The surface covered by the binder ran from a loop rich in phenylalanine and proline, across neighbouring helices, to a second hydrophobic loop. It belonged to the probable Fe(2+)-trafficking protein of Acinetobacter baumannii.

Target sequence: MSRQVFCRKYQMEMEGLDFAPFPGAKGQEFFENVSKQAWQEWLQHQTTLINEKRLNVFEPEAKKFLEEQREKFFNNDESVEKAEGWKPE

Starting minibinder, 79 residues: GPGDEITEAEAKAILEEIAEVVRPLADEGTQFEVVRLIRILWREKKKRRGIKYKKELTDDRALSFLLGILELLDEEAEQ

The two are predicted to dock like this:
């Protein structure tokens, strides 16, 4: 049976992840508080950011940027980076 | 059927083993090569444990996993 979580992003009960996305306390936090759907949307956004900005995830500034964008995404922060060439106005 | 389930504990154990393989590669591999290794290890470790869960890790899940490992390593280095 699918596990249900109260999804932080959508603020409702939704199907959760099948397992934590990575080890450690932060991975467990996502496992417990983020729906499968919201996580999949983040993965798509993460891939877009990496490809458009040509990020190397081993570089400290890329790691910091992606971590910050992930936080903004799941907090529904309007300042989350959009695809390059896209503007809200 | 071909999509048999994996328990949270089984997945966690496999991912922790993969994380230990990745730790020494954190500053020497390309991200594509490490992502490919993570996906291969996921498949191999499921097979060795007799786990019938057939789903692969996608490139984006494996890359996100790599980022999570790198974040954990950065936090450990700050301790």

All structures and binding outcomes described here were computed predictions rather than measurements. Each round applied one or more swaps to the parent sequence, the best binder up to that point.

Were the binder to take on A11M/Q31M/L67M, round 1 predicted, the result would be a large loss of binding. In helix 2, Q31 had hydrogen-bonded to the backbone of target L55 and V57, whereas methionine could only rest against that loop. Binder M67 lost target Q46, and although M11 still met target F19, binder I6 and W42 no longer did. No single swap could be blamed.

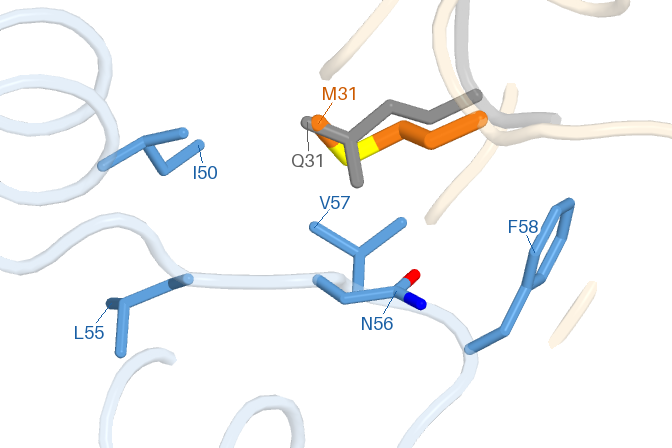
Q31M beside target L55, N56, V57 and F58, with the old side chain gray, the new one orange and target residues blue. Throughout, dashed lines are the polar contacts of just the one model drawn; the text goes by what most predictions agree on, which may be fewer bonds.

With Q31S/F65I in round 2, predicted affinity rose slightly, and both swaps were kept. Serine gave up the glutamine's backbone hydrogen bonds, and I65 only grazed target F22 and P23, where F65 had packed. Binder R61 gained a hydrogen bond to the backbone of target F19, but the thinner contacts at the swapped positions did not explain the gain.

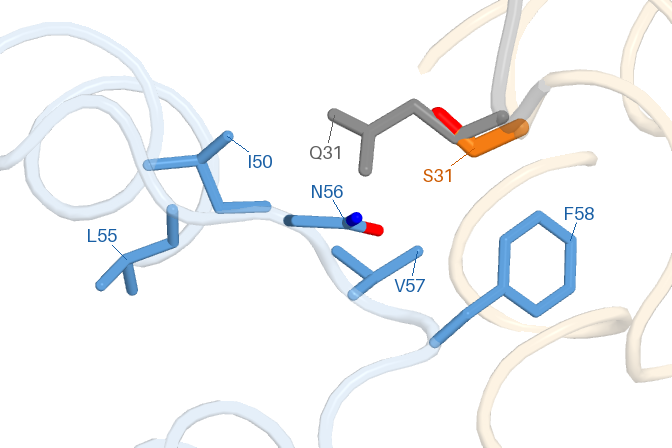
Q31S beside target L55, V57 and F58.

Against the target, the V34M variant of round 3 was predicted to perform slightly better than the parent sequence, and replaced it. Both side chains at this helix 2 position merely brushed target F58. Binder L15 gained target A20 while helix 3 shed some packing, so any benefit was probably indirect.

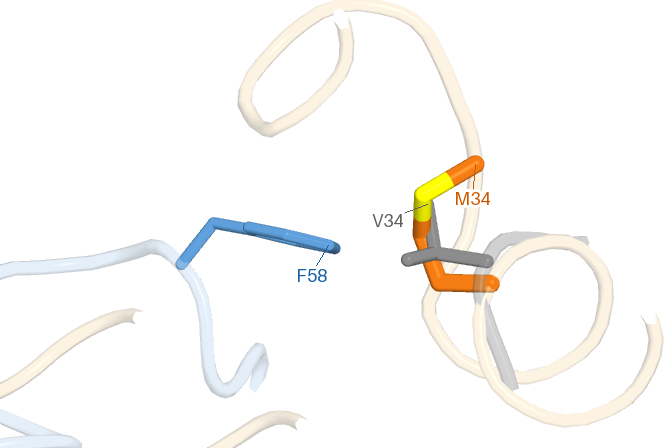
V34M beside target F58.

Taking on M34F in round 4 brought essentially no change in predicted binding, and M34 stayed. The ring reached target F58, as did binder L66, but binder Y53 lost its packing with target F19, and binder L72 left target P23 and G24. Gains on one loop may have been offset on the other.

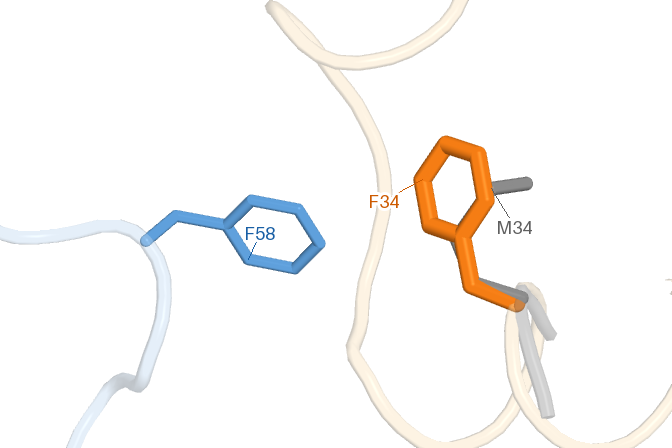
M34F beside target F58.

With A11W/L67F in round 5, computed affinity fell sharply. In helix 3, L67 had lain against target Q46 and V57; phenylalanine instead met target K63, L66, E67 and R70, a largely charged stretch. In helix 1, W11 kept target F19 and hydrogen-bonded to the backbone of target A20, but binder W42 lost F19 and binder Y53 lost its bond to target D18. The added bulk may have disturbed existing contacts, and the pair was dropped.

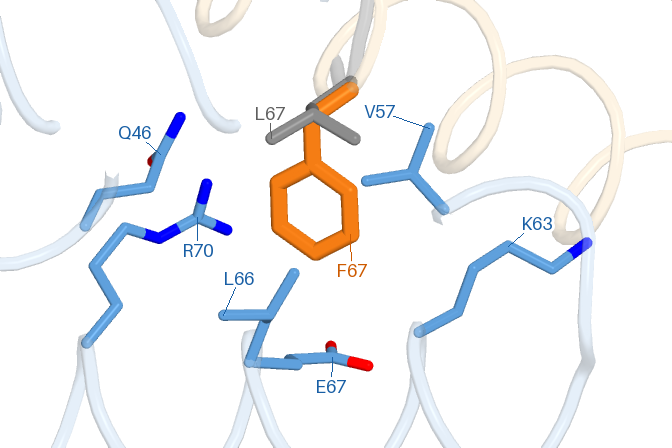
L67F among target Q46, V57, K63, L66, E67 and R70.

The I6V/A26W variant of round 6 was modelled as performing worse than the parent sequence and was discarded. V6, in the loop before helix 1, sat closer to target F19 than isoleucine had, while W26 scarcely reached target F58, like the alanine before it. Binder Y53 lost both its hydrogen bond to target D18 and its packing with target F19, a possible reason for the decline.

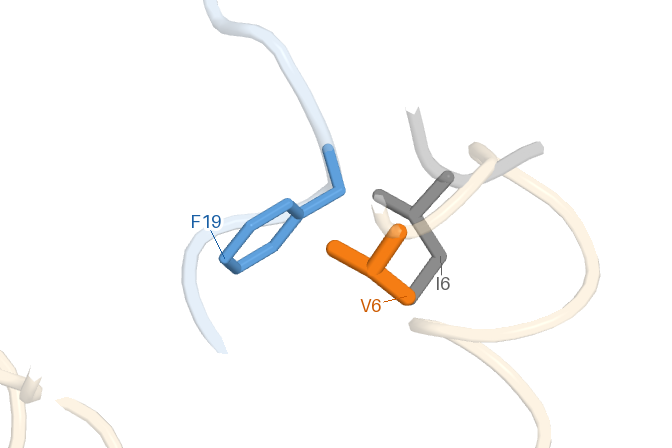
I6V beside target F19.

Were the binder to adopt A11Y/E71Y, round 7 indicated, a large loss of binding would be expected. Y71 hydrogen-bonded to the backbone of target K63 and E67 but forfeited the glutamate's salt bridge to target R70. Y11 lay against target F19, which binder W42 again lost. That loss had accompanied methionine, tryptophan and tyrosine at position 11, suggesting crowding, although none was tested alone. The parent sequence stood.

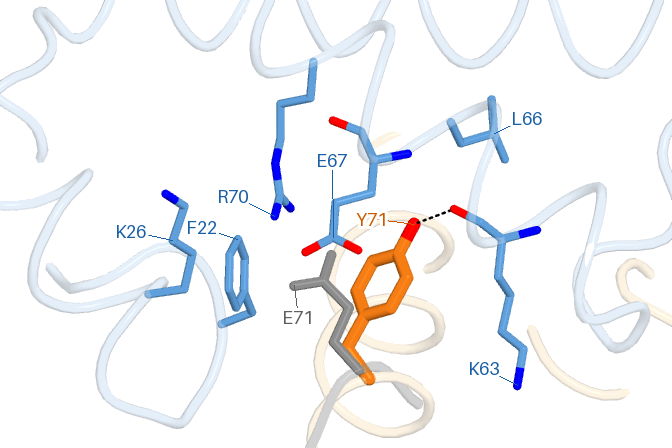
E71Y beside target K63, E67 and R70.

With A26P/W42F/D60A in round 8, predicted affinity stayed about where it was, and the swaps were not kept. P26 had no lasting contact with the target, and F42 preserved the aromatic packing against target F19. In helix 3, A60 still touched target L43 but could not make the aspartate's hydrogen bond to target T47, which appeared dispensable in this combination.

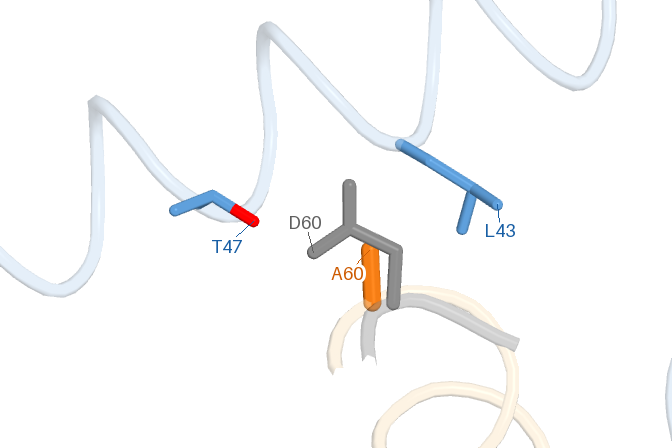
D60A beside target L43 and T47.

In round 9, the S31Q variant was predicted to perform on par with the parent sequence, so serine remained. The restored glutamine lay against target V57 and bonded to its backbone, while binder Y53 and L57 lost target F19. This hinted that the slight gain of round 2 had owed little to serine itself.

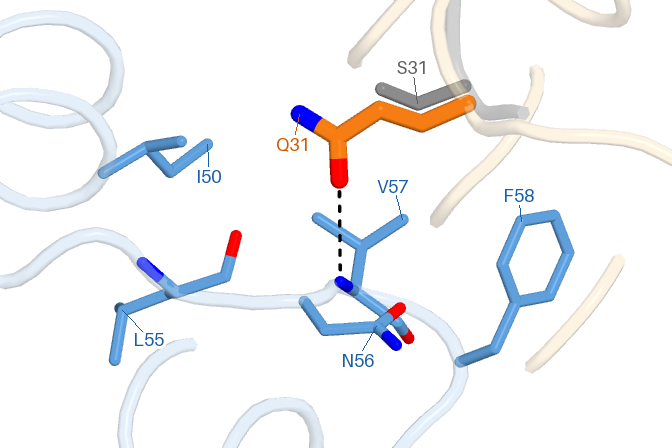
S31Q beside target L55, N56, V57 and F58.

Taking on K12M/R61E in round 10 gave a slight improvement in modelled binding, and both swaps were carried forward. In helix 1, K12 had found no stable partner, whereas M12 settled against target P23, whose nonpolar ring suits a flexible hydrophobic chain. In helix 3, E61 surrendered the arginine's salt bridge to target D18 and its hold on target F19, only skimming target Q40 and L43. The new packing may have outweighed those losses, but the swaps were not separated.

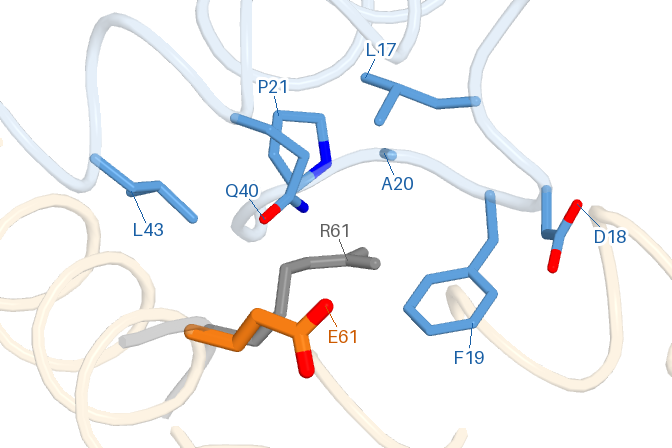
R61E among target D18, F19, Q40 and L43.

With E8R in round 11, computed affinity hardly moved, and the swap was set aside. Arginine leaned on target F31 as glutamate had, but brought a positive charge near target R3. New packing between binder I65 and target F22 may have helped to balance any repulsion.

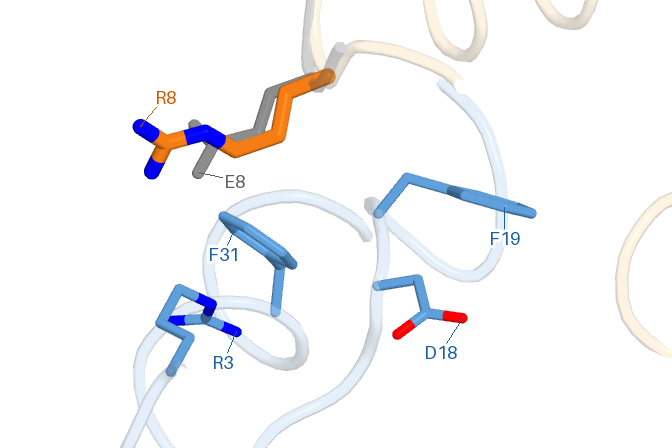
E8R beside target R3, D18, F19 and F31.

Against the target, the E8N/A19K/L67I variant of round 12 performed slightly better in prediction and became the parent sequence. N8 retained target F31 and added hydrogen bonds to target Q28 and the backbone of target A20, consistent with an amide that can both donate and accept. Binder position 19 remained at the fringe of target P23. I67 lost target L66 but, unlike the earlier methionine and phenylalanine, held both target Q46 and V57. The new bonds were a plausible source of the gain, though no variant isolated them.

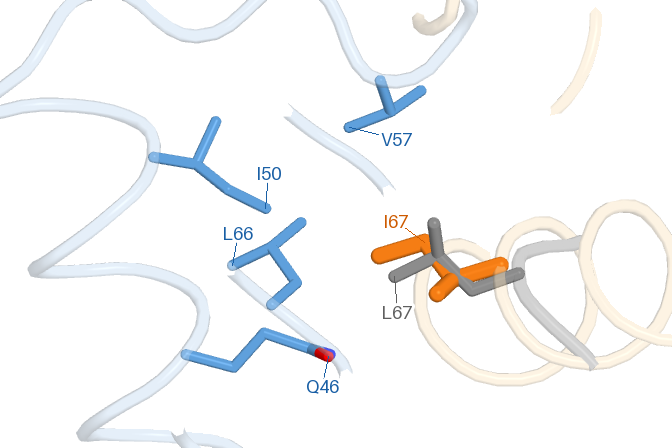
L67I among target Q46, I50, V57 and L66.

Were this parent sequence to take on S31Q, round 13 predicted, binding would be much the same. Glutamine again packed against target V57, this time without the backbone bond, while binder M12 and L72 lost target G24. Serine was retained, although the two polar residues appeared interchangeable.

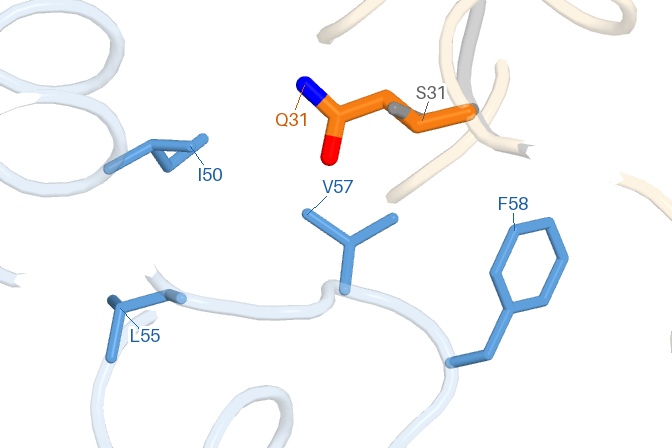
S31Q beside target I50, L55, V57 and F58.

With N8F/E16L/W42I in round 14, predicted affinity fell steeply, and the variant was rejected. The binder could not be placed reliably, so its new contacts were unknown. The swaps removed the amide that had bonded to target A20 and Q28, the glutamate against target P23, and the aromatic ring against target F19. Any of these could have mattered.

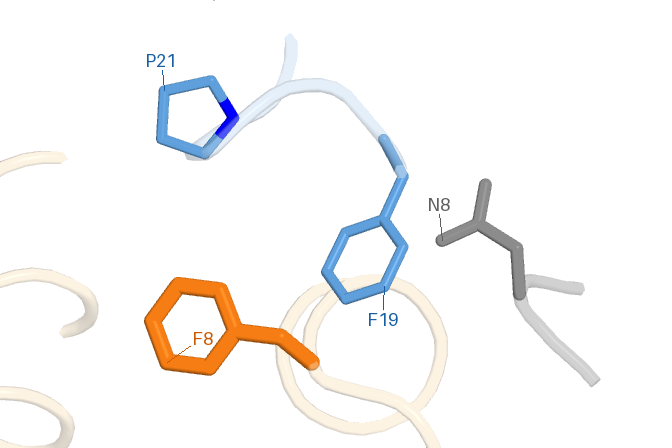
N8F near target F19 and P21, with the old binder superposed on the new pose.

The A26Y variant of round 15 was computed to perform on par with the parent sequence and was not adopted. Alanine in helix 1 had hardly reached target F58, whereas the longer, polar tyrosine hydrogen-bonded to target K63. Binder E71 also gained a salt bridge to target K26, while binder Y53 lost packing with target D18. Such polar contacts often add little, because they replace interactions with water.

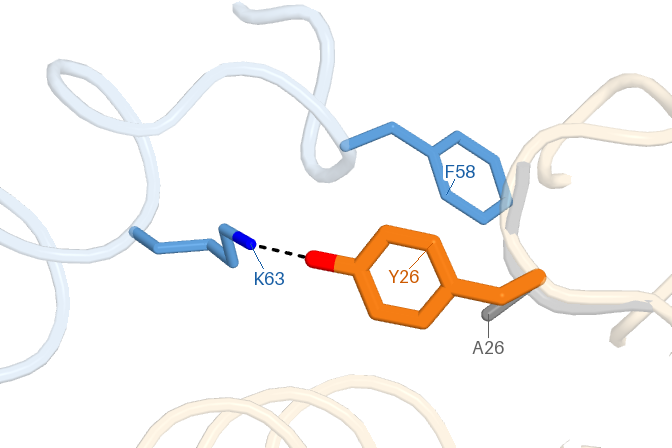
A26Y beside target F58 and K63.

Taking on K55N/G68W in round 16 produced no appreciable change in expected binding, and the parent sequence stood. Loop position 55 stayed marginal to target D18. In helix 3, tryptophan covered target F22 and P23 as glycine could not, but binder L15 lost target F22 and binder I67 lost target Q46. The ring seemed to redistribute packing more than add to it.

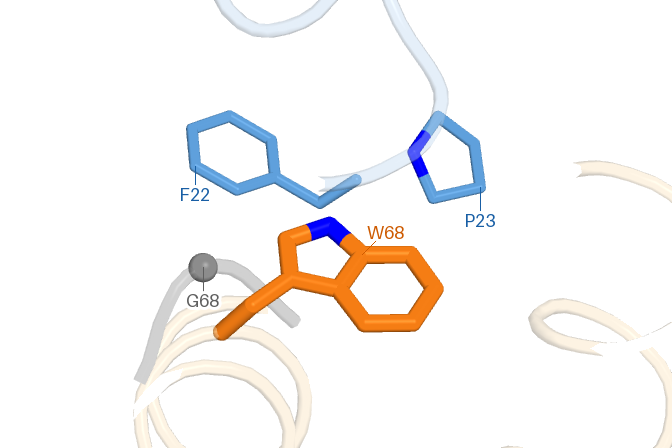
G68W beside target F22 and P23.

The best design overall was that of round 12, which carried E8N/K12M/A19K/Q31S/V34M/R61E/F65I/L67I. Its slight gains added up to far better predicted binding than that of the starting design, and its interface was modelled with confidence.

Final sequence: GPGDEITNAEAMAILEEIKEVVRPLADEGTSFEMVRLIRILWREKKKRRGIKYKKELTDDEALSILIGILELLDEEAEQ

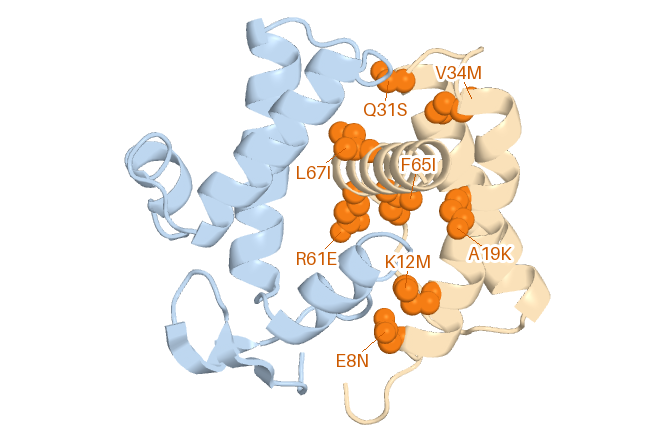
The final complex, with the target pale blue, the binder pale orange and side chains that differ from the start as orange spheres.

The predictions favored a binder that covered both hydrophobic loops of the target without crowding them. Target F19 was held by a small residue at binder position 11 and aromatic residues at 42 and 53, with Y53 also bonding to target D18. Target P23 was covered by the aliphatic binder residues M12, L15, I69 and L72, and target V57 and F58 by binder M34, I67 and L70. Around this core, the preferred design placed an amide at position 8 to meet target A20 and Q28, and acidic residues at 71 and 74 to pair with target R70 and K63. Binder position 31 accepted serine or glutamine, and larger rings at 34 or 68 brought no predicted benefit.

The predictions disfavored variants with bulk at binder position 11, methionine or phenylalanine at 67, or tyrosine at 71, as well as I6V/A26W and N8F/E16L/W42I. Each of these swaps was tested only alongside others, so the caution applied most firmly to the combinations. The most consistent warning was a large residue at position 11 together with the separation of binder W42 from target F19.